Interviewer: The target is a PepSY domain-containing protein from Sulfitobacter.

Target sequence: MPHKFTALAASLLIAPTALFAQETAPEAERVSMSQAIKAAQSSIDGGVLEAEIETEGDALVYEIDLVRGEAVYEVTVNAATGEVISQSEEQLTSFLSGLFQEDELRAAGTSRDVLMKALAELEGQDGTRIEELSLDDEDDRMVYEVELTDATGEREVLIDASTGEITQDD

Starting binder sequence: MTEIERGKLRLAKLGQGLPPEKHGELGKRLIAAYDRAVASGDVTVKELTDEYVEIFKEVFPDADFLSVLGFKMIMRELLKAIKKEQ

Backbone model:
């Protein structure tokens, strides 16, 4: 039965319908995503693979995954205070490195300045809160897919990991 | 190679590093969650991905955070690719 895990993924791909609904973001006061990432990078000077606002117990936190060298770090930042609460490290063994594309790992390391500039630009727009961002491969182009909430509700934008250009994700 | 085919390969690779006796349980629970999301019509990609991650953590409580992150990223990409195909 060693192939059931893979077969499951195939069956998910066959299911019909796009019935996924849009989610509204938490309304609690918090530091911005870019502030949280800066705090995490002060602790671990790495490139961003993923960052997300989450509820952990009764607290609102940012969970930020950074890559540096041969390791990935998970840094937890208190969303109310902007302080780093904890961090964990895991080495990219030859097996685990196969879970990530080489281009993803490289883009995380090279995108730091353009990402932070783009995030600040988005956050400067009235009422905009960034909820999640993740590095992604869109048609052989490395982008950060950003989920944000603004006056119109929840929407997605793409940040080109090379240039920092912001486009709508339709 | 399509995004879906790439996701399948990454998922197969992840599975090779996990206890094989639990693969069936994971599969059954993910299918059930997907079927519920489809029947509901009110579940976002983010919500279903988060549910998948919780199921993964329950099935593999000893998995390190990197395996969890890898699973999350793989499943999110697969679900988005499925949505785009629709």
């Amino acid at each position: 039965m060693p192939h059931k895990f893979t077969a499951l993924a195939a069956s998910l791909l066959i299911a019909p319908t796009a019935l996924f609904a849009q989610e509204t973001a938490p309304e609690a006061e918090r530091v911005s995503m870019s502030q949280a990432i800066k705090a995490a990078q002060s602790s671990i000077d790495g490139g961003v693979l993923e960052a997300e606002i989450e509820t952990e117990g009764d607290a609102l936190v940012y969970e930020i995954d950074l890559v540096r060298g041969e390791a990935v770090y998970e840094v937890t930042v208190n969303a109310a205070t902007g302080e780093v609460i904890s961090q964990s490290e895991e080495q990219l063994t030859s097996f685990l490195s196969g879970l990530f594309q080489e281009d993803e790992l490289r883009a995380a390391g090279t995108s730091r300045d353009v990402l932070m500039k783009a995030l600040a630009e988005l956050e400067g727009q009235d009422g905009t809160r960034i909820e999640e961002l993740s590095l992604d491969d869109e048609d052989d182009r490395m982008v950060y897919e950003v989920e944000l909430t603004d006056a119109t509700g929840e929407r997605e934008v793409l940040i080109d990991a090379s240039t920092g250009e912001i486009t709508q994700d339709d | 190679m399509t995004e879906i085919e790439r996701g399948k390969l990454r998922l197969a690779k992840l599975g090779q590093g996990l206890p094989p006796e639990k693969h069936g349980e994971l599969g059954k629970r993910l299918i059930a969650a997907y079927d519920r999301a489809v029947a509901s019509g009110d579940v976002t990609v983010k919500e279903l991905t988060d549910e998948y991650v919780e199921i993964f953590k329950e099935v593999f409580p000893d998995a390190d955070f990197l395996s969890v992150l890898g699973f999350k990223m793989i499943m999110r990409e697969l679900l988005k690719a499925i949505k785009k195909e629709q």

All structures and binding outcomes here are computed predictions, not measurements.

The first step is D64T in the binder. How does it fare?

Designer: It is a better predicted binder and becomes the current lead. In the loop before helix 4, D64 puts a negative charge against the target's E90. Neutral threonine keeps the packing and hydrogen bonds to E90, as the backbone of binder L66 now does too. Trading repulsion for hydrogen bonds probably explains the gain.

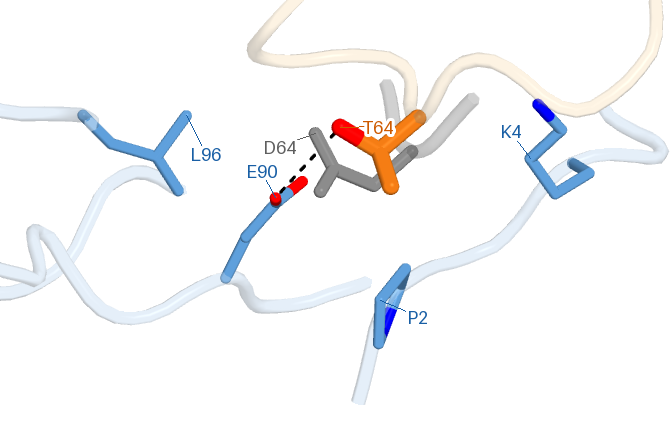
D64T near target E90 and L96, with the old side chain gray, the new one orange and target residues blue. Only one of the repeated predictions is pictured each time, with dashes for its possible hydrogen bonds; the text follows the consensus of the predictions, so the two can differ.

Interviewer: What about S67Y and E77F together, both in helix 4?

Designer: The pair is far superior by the score, and both carry forward. S67 only grazes target L96 and L99, whereas tyrosine rests against both and F95, a hydrophobic patch. E77 hydrogen bonds to target Q101 but sits near the acidic E104 and D136; phenylalanine removes that charge and lies against D137. The binder also shifts. Better packing and less repulsion are both plausible, but neither replacement can take the credit alone.

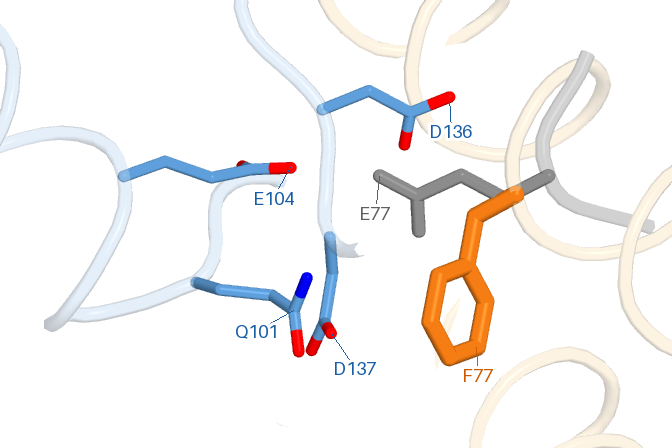
E77F with target Q101, E104, D136 and D137.

Interviewer: How does L66F, in the same helix, compare with the current lead?

Designer: It is a far poorer predicted binder, so leucine stays. L66 nestles among target V72, E90, L96 and F100. Phenylalanine also reaches L92 and L99, but the hydrogen bonds from binder T64 and the position 66 backbone to target E90 vanish, as does the salt bridge from binder R6 to target D137. The ring may be too bulky to preserve that arrangement.

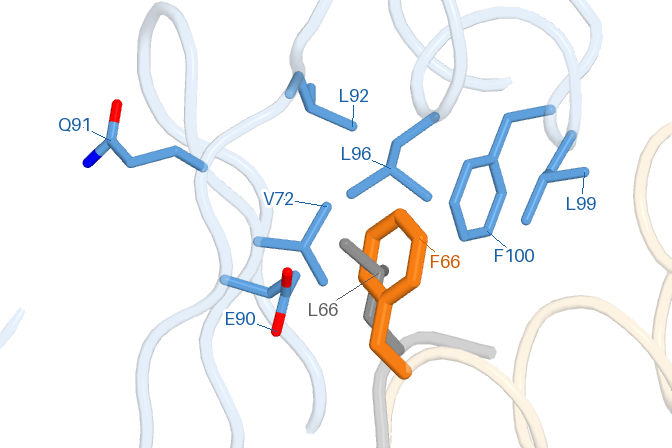
L66F with target V72, E90, L92, L96, L99 and F100.

Interviewer: And K72L, further along helix 4?

Designer: That is predicted to be very harmful, and it is dropped. K72 forms salt bridges with target E50, E52 and E132. With leucine, the binder cannot be placed reliably, so its new contacts are unknown. Losing the positive charge facing this acidic cluster is the likely cause.

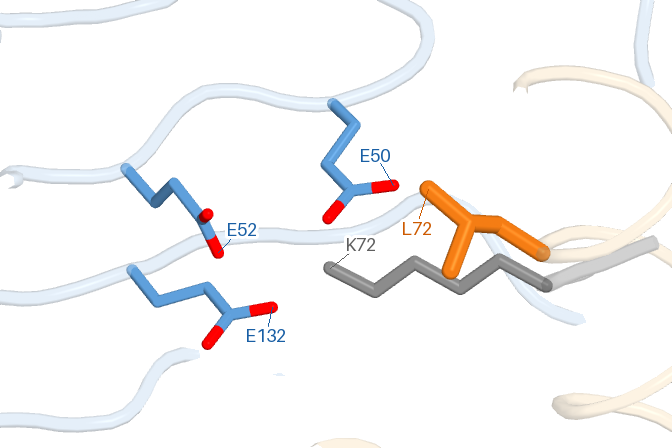
K72L laid onto the earlier design's pose, with target E50, E52 and E132.

Interviewer: What happens with L69Y?

Designer: The variant is far inferior by the score, so L69 remains. From helix 4, the leucine contacts target E50, D65 and F100. Tyrosine exchanges D65 for L49, the binder moves, and its Y67 loses target L99. The site seems to suit a compact side chain better than a long aromatic one.

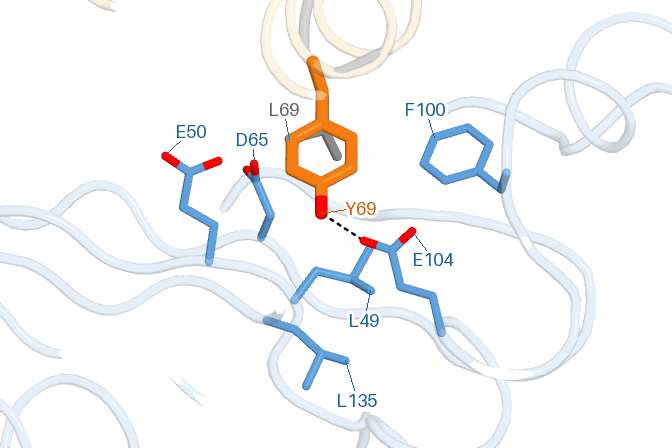
L69Y with target L49, E50, D65 and F100, the old binder laid onto the new pose.

Interviewer: What does E3H do in helix 1?

Designer: It is predicted to be harmless but brings no gain, and it is not kept. E3 lies near the like charge of target D139, while histidine hydrogen bonds to D140. That looks favorable, so the contacts don't explain the tie.

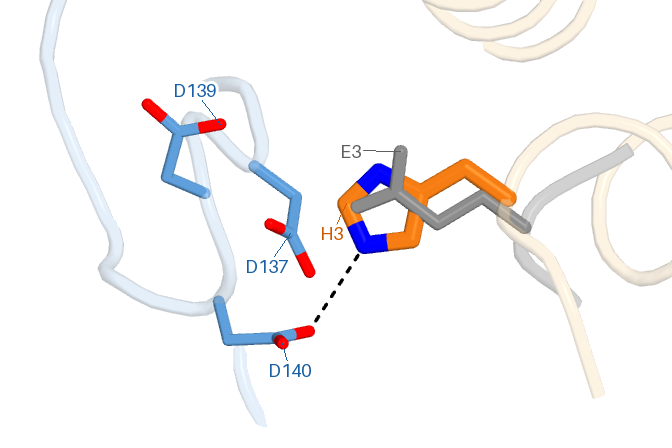
E3H with target D137, D139 and D140.

Interviewer: Back in helix 4, how does K80E turn out?

Designer: It is about level by the score, and the current lead stands. K80 forms salt bridges with target D136, E138 and E145; glutamate instead faces the like charges of E138, E145 and E156. New packing, of binder M73 on target L135 and binder R76 on target S134, may compensate, or those bridges may be worth little.

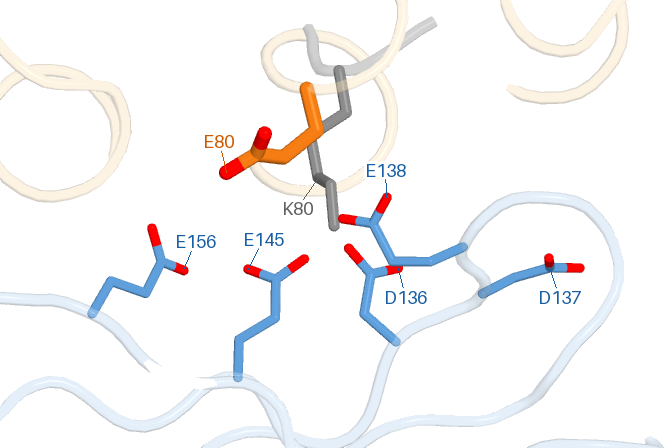
K80E with target D136, E138, E145 and E156.

Interviewer: The next step is K72R. What is the result?

Designer: It gives a poorer predicted binder, so lysine stays. Arginine keeps the packing and salt bridge with target E50 but loses E52 and E132. As the binder shifts, its L66 loses the backbone hydrogen bond to target E90, and its Y67 leaves target F95. Taken with K72L, this suggests that the site needs lysine's shape as well as its charge.

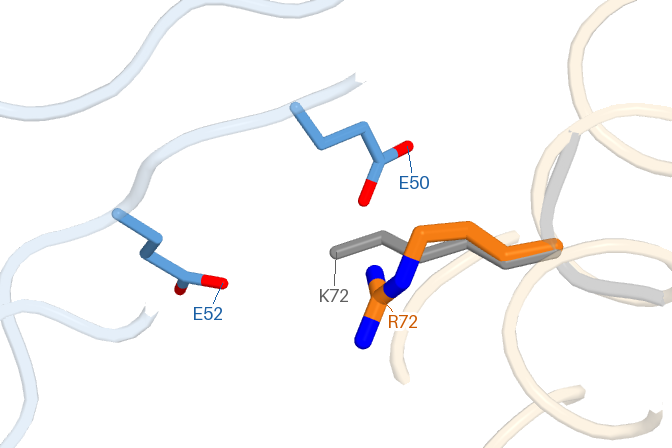
K72R with target E50 and E52, the old binder laid onto the new pose.

Interviewer: And K84N, near the end of helix 4?

Designer: This replacement is predicted to be harmful and is set aside. K84 pairs with target D139, whereas the shorter, neutral asparagine finds no lasting partner. The lost salt bridge probably accounts for the drop.

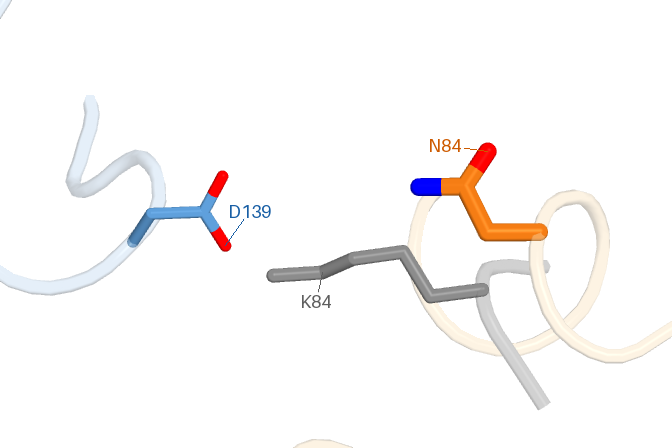
K84N with target D139.

Interviewer: What about K80N, one turn earlier?

Designer: It is superior by the score and joins the current lead. Lysine's salt bridges give way to hydrogen bonds with target D136 and E145. The binder resettles, bringing its K8 and H23 against target A9 and F5, while its E3 hydrogen bonds to the backbone of target D139. Since glutamate is tolerated too, positive charge seems unnecessary here, and a short, neutral amide may simply fit better.

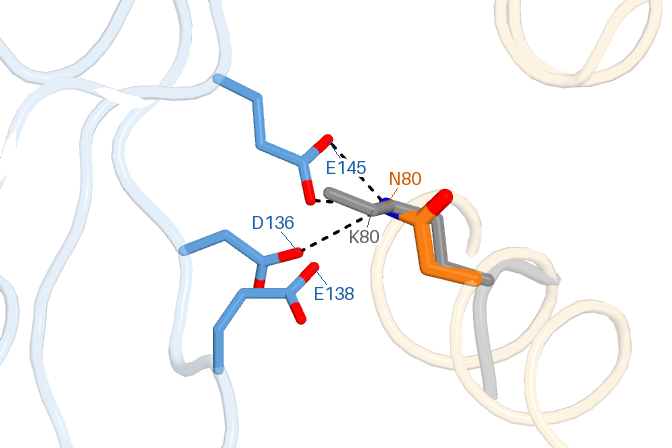
K80N with target D136, E138 and E145, the old binder laid onto the new pose.

Interviewer: How does Q86E, at the binder's C-terminus, compare?

Designer: It is a comparable predicted binder and is not adopted. Q86 touches target P16 and T17 and hydrogen bonds to the T17 backbone. Glutamate holds no consistent contact, and the shifted binder also loses packing against target F5 and A9. These contacts near the target's N-terminus appear to count for little.

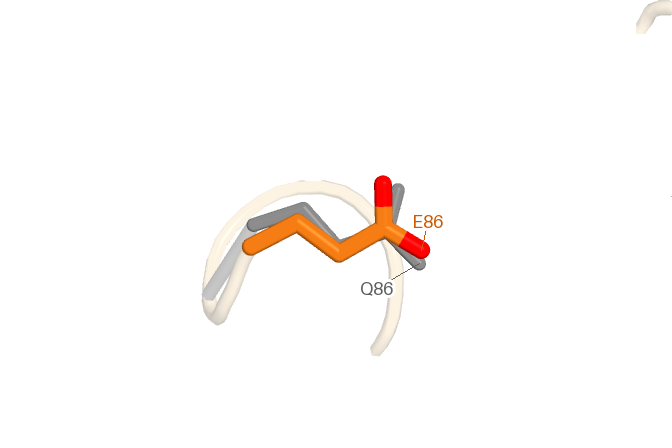
Q86E, the old binder laid onto the new pose, with no target residue close enough to draw.

Interviewer: What comes of Q16H in helix 1?

Designer: It is inferior by the score, so glutamine remains. Both side chains merely brush target F95, so the local contacts don't explain it. Elsewhere, binder L30 and I31 lose target L8, and binder Y34 loses a hydrogen bond to the backbone of target L12, though those losses may not be the cause.

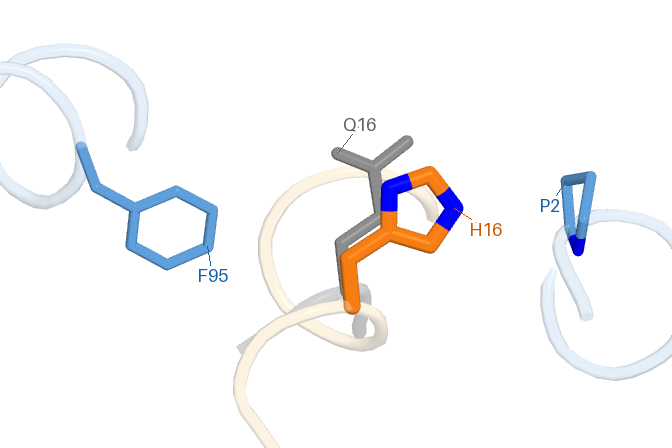
Q16H with target P2 and F95.

Interviewer: And L30N, in helix 2?

Designer: It is predicted to be harmless, and the current lead is unchanged. Leucine rests against target L8, while the polar asparagine only skims L13. The binder moves and sheds contacts with target F5 and A9, again suggesting that this packing is dispensable.

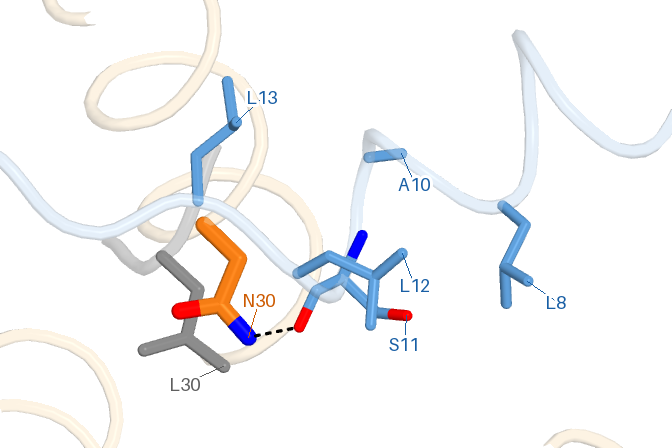
L30N with target L8, A10, S11, L12 and L13.

Interviewer: R6E reverses a charge in helix 1. How does it do?

Designer: By the score it is roughly equal, and arginine stays. Glutamate keeps the hydrogen bond to target Q101 but gives up the salt bridge to D137, and the pose changes. That bridge does not seem essential.

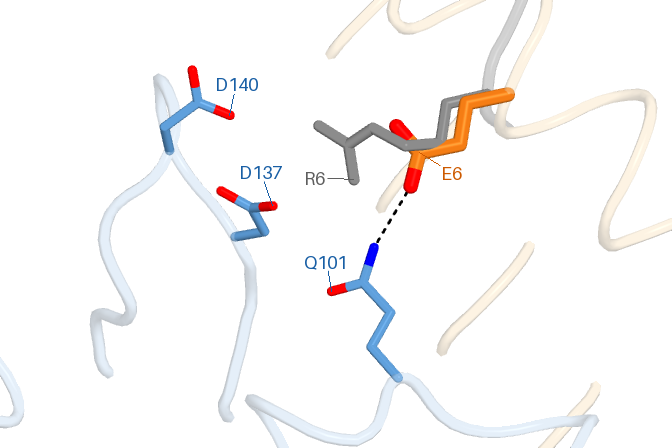
R6E with target Q101, D137 and D140.

Interviewer: What does F77Q do in helix 4?

Designer: It yields a similar predicted binder and is not carried forward. Phenylalanine lies against target D136 and D137; glutamine hardly reaches D136, and the shifted binder loses packing with target L8 and A9. The ring thus seems optional, so the earlier paired gain may owe more to removing E77's charge, or to Y67.

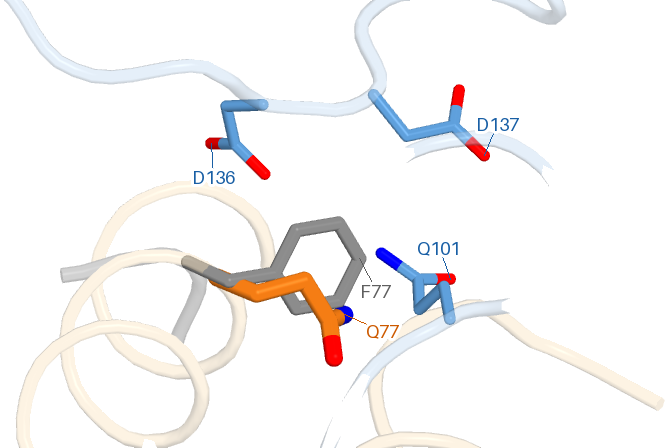
F77Q with target Q101, D136 and D137.

Interviewer: And G70L, in the same helix?

Designer: That replacement is predicted to be helpful, and it is kept. Glycine scarcely meets target L99 and F100, while leucine packs against both. The binder shifts and loses some contacts, but its K13, Q16 and M73 gain packing with target L99, F95 and E104, respectively. Leucine probably fills a hydrophobic gap, and it may also steady the helix.

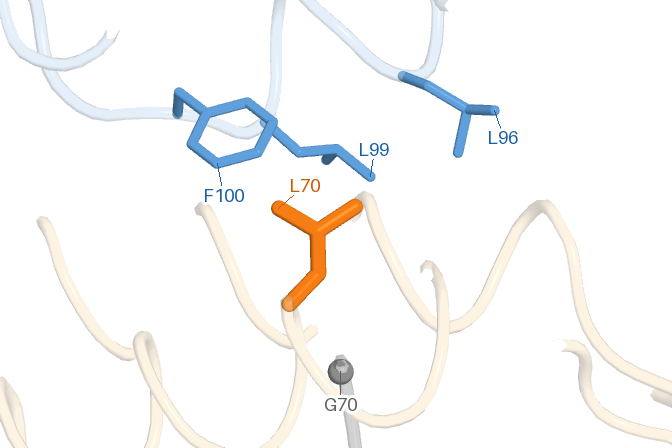
G70L with target L96, L99 and F100.

Interviewer: Which design is best overall?

Designer: The one carrying D64T, S67Y, G70L, E77F and K80N. It is a far better predicted binder than the start, and its interface is modelled with confidence.

Its sequence: MTEIERGKLRLAKLGQGLPPEKHGELGKRLIAAYDRAVASGDVTVKELTDEYVEIFKEVFPDATFLYVLLFKMIMRFLLNAIKKEQ

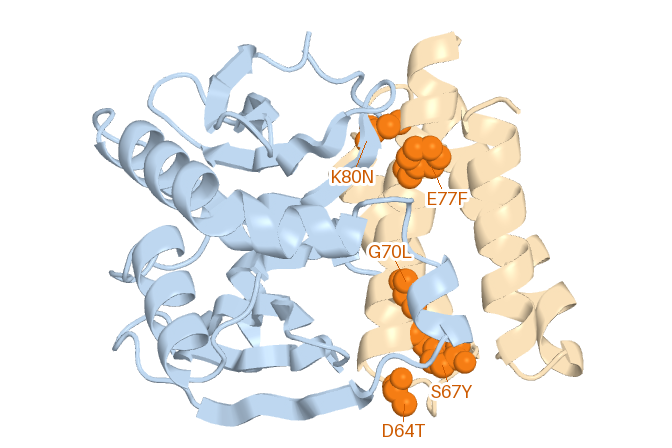
The whole final complex, target pale blue and binder pale orange, with side chains that differ from the start as orange spheres.

Interviewer: What does this target want from a binder?

Designer: The predictions favor an interface carried by helix 4, with a hydrophobic stretch followed by well-placed positive charges. Binder L66, Y67, L70 and M73 cover the target patch around L96, L99 and F100, supported by helix 1. Binder F65 and L69 lie against the target's strands, though F65, like M73, is never varied.

On the acidic surface, they favor lysine at binder position 72, reaching target E50, E52 and E132, and at 84, reaching D139. Small, neutral hydrogen-bonding residues do best at 64, beside target E90, and at 80, beside E145. Position 77 accepts phenylalanine or glutamine, and 16 prefers glutamine to histidine. The replacements tried at 3, 6, 30 and 86 make little difference.

The predictions disfavor the bulkier aromatics tried at 66 and 69, glycine at 70, aspartate at 64, asparagine at 84, and exchanging K72 for leucine or even arginine.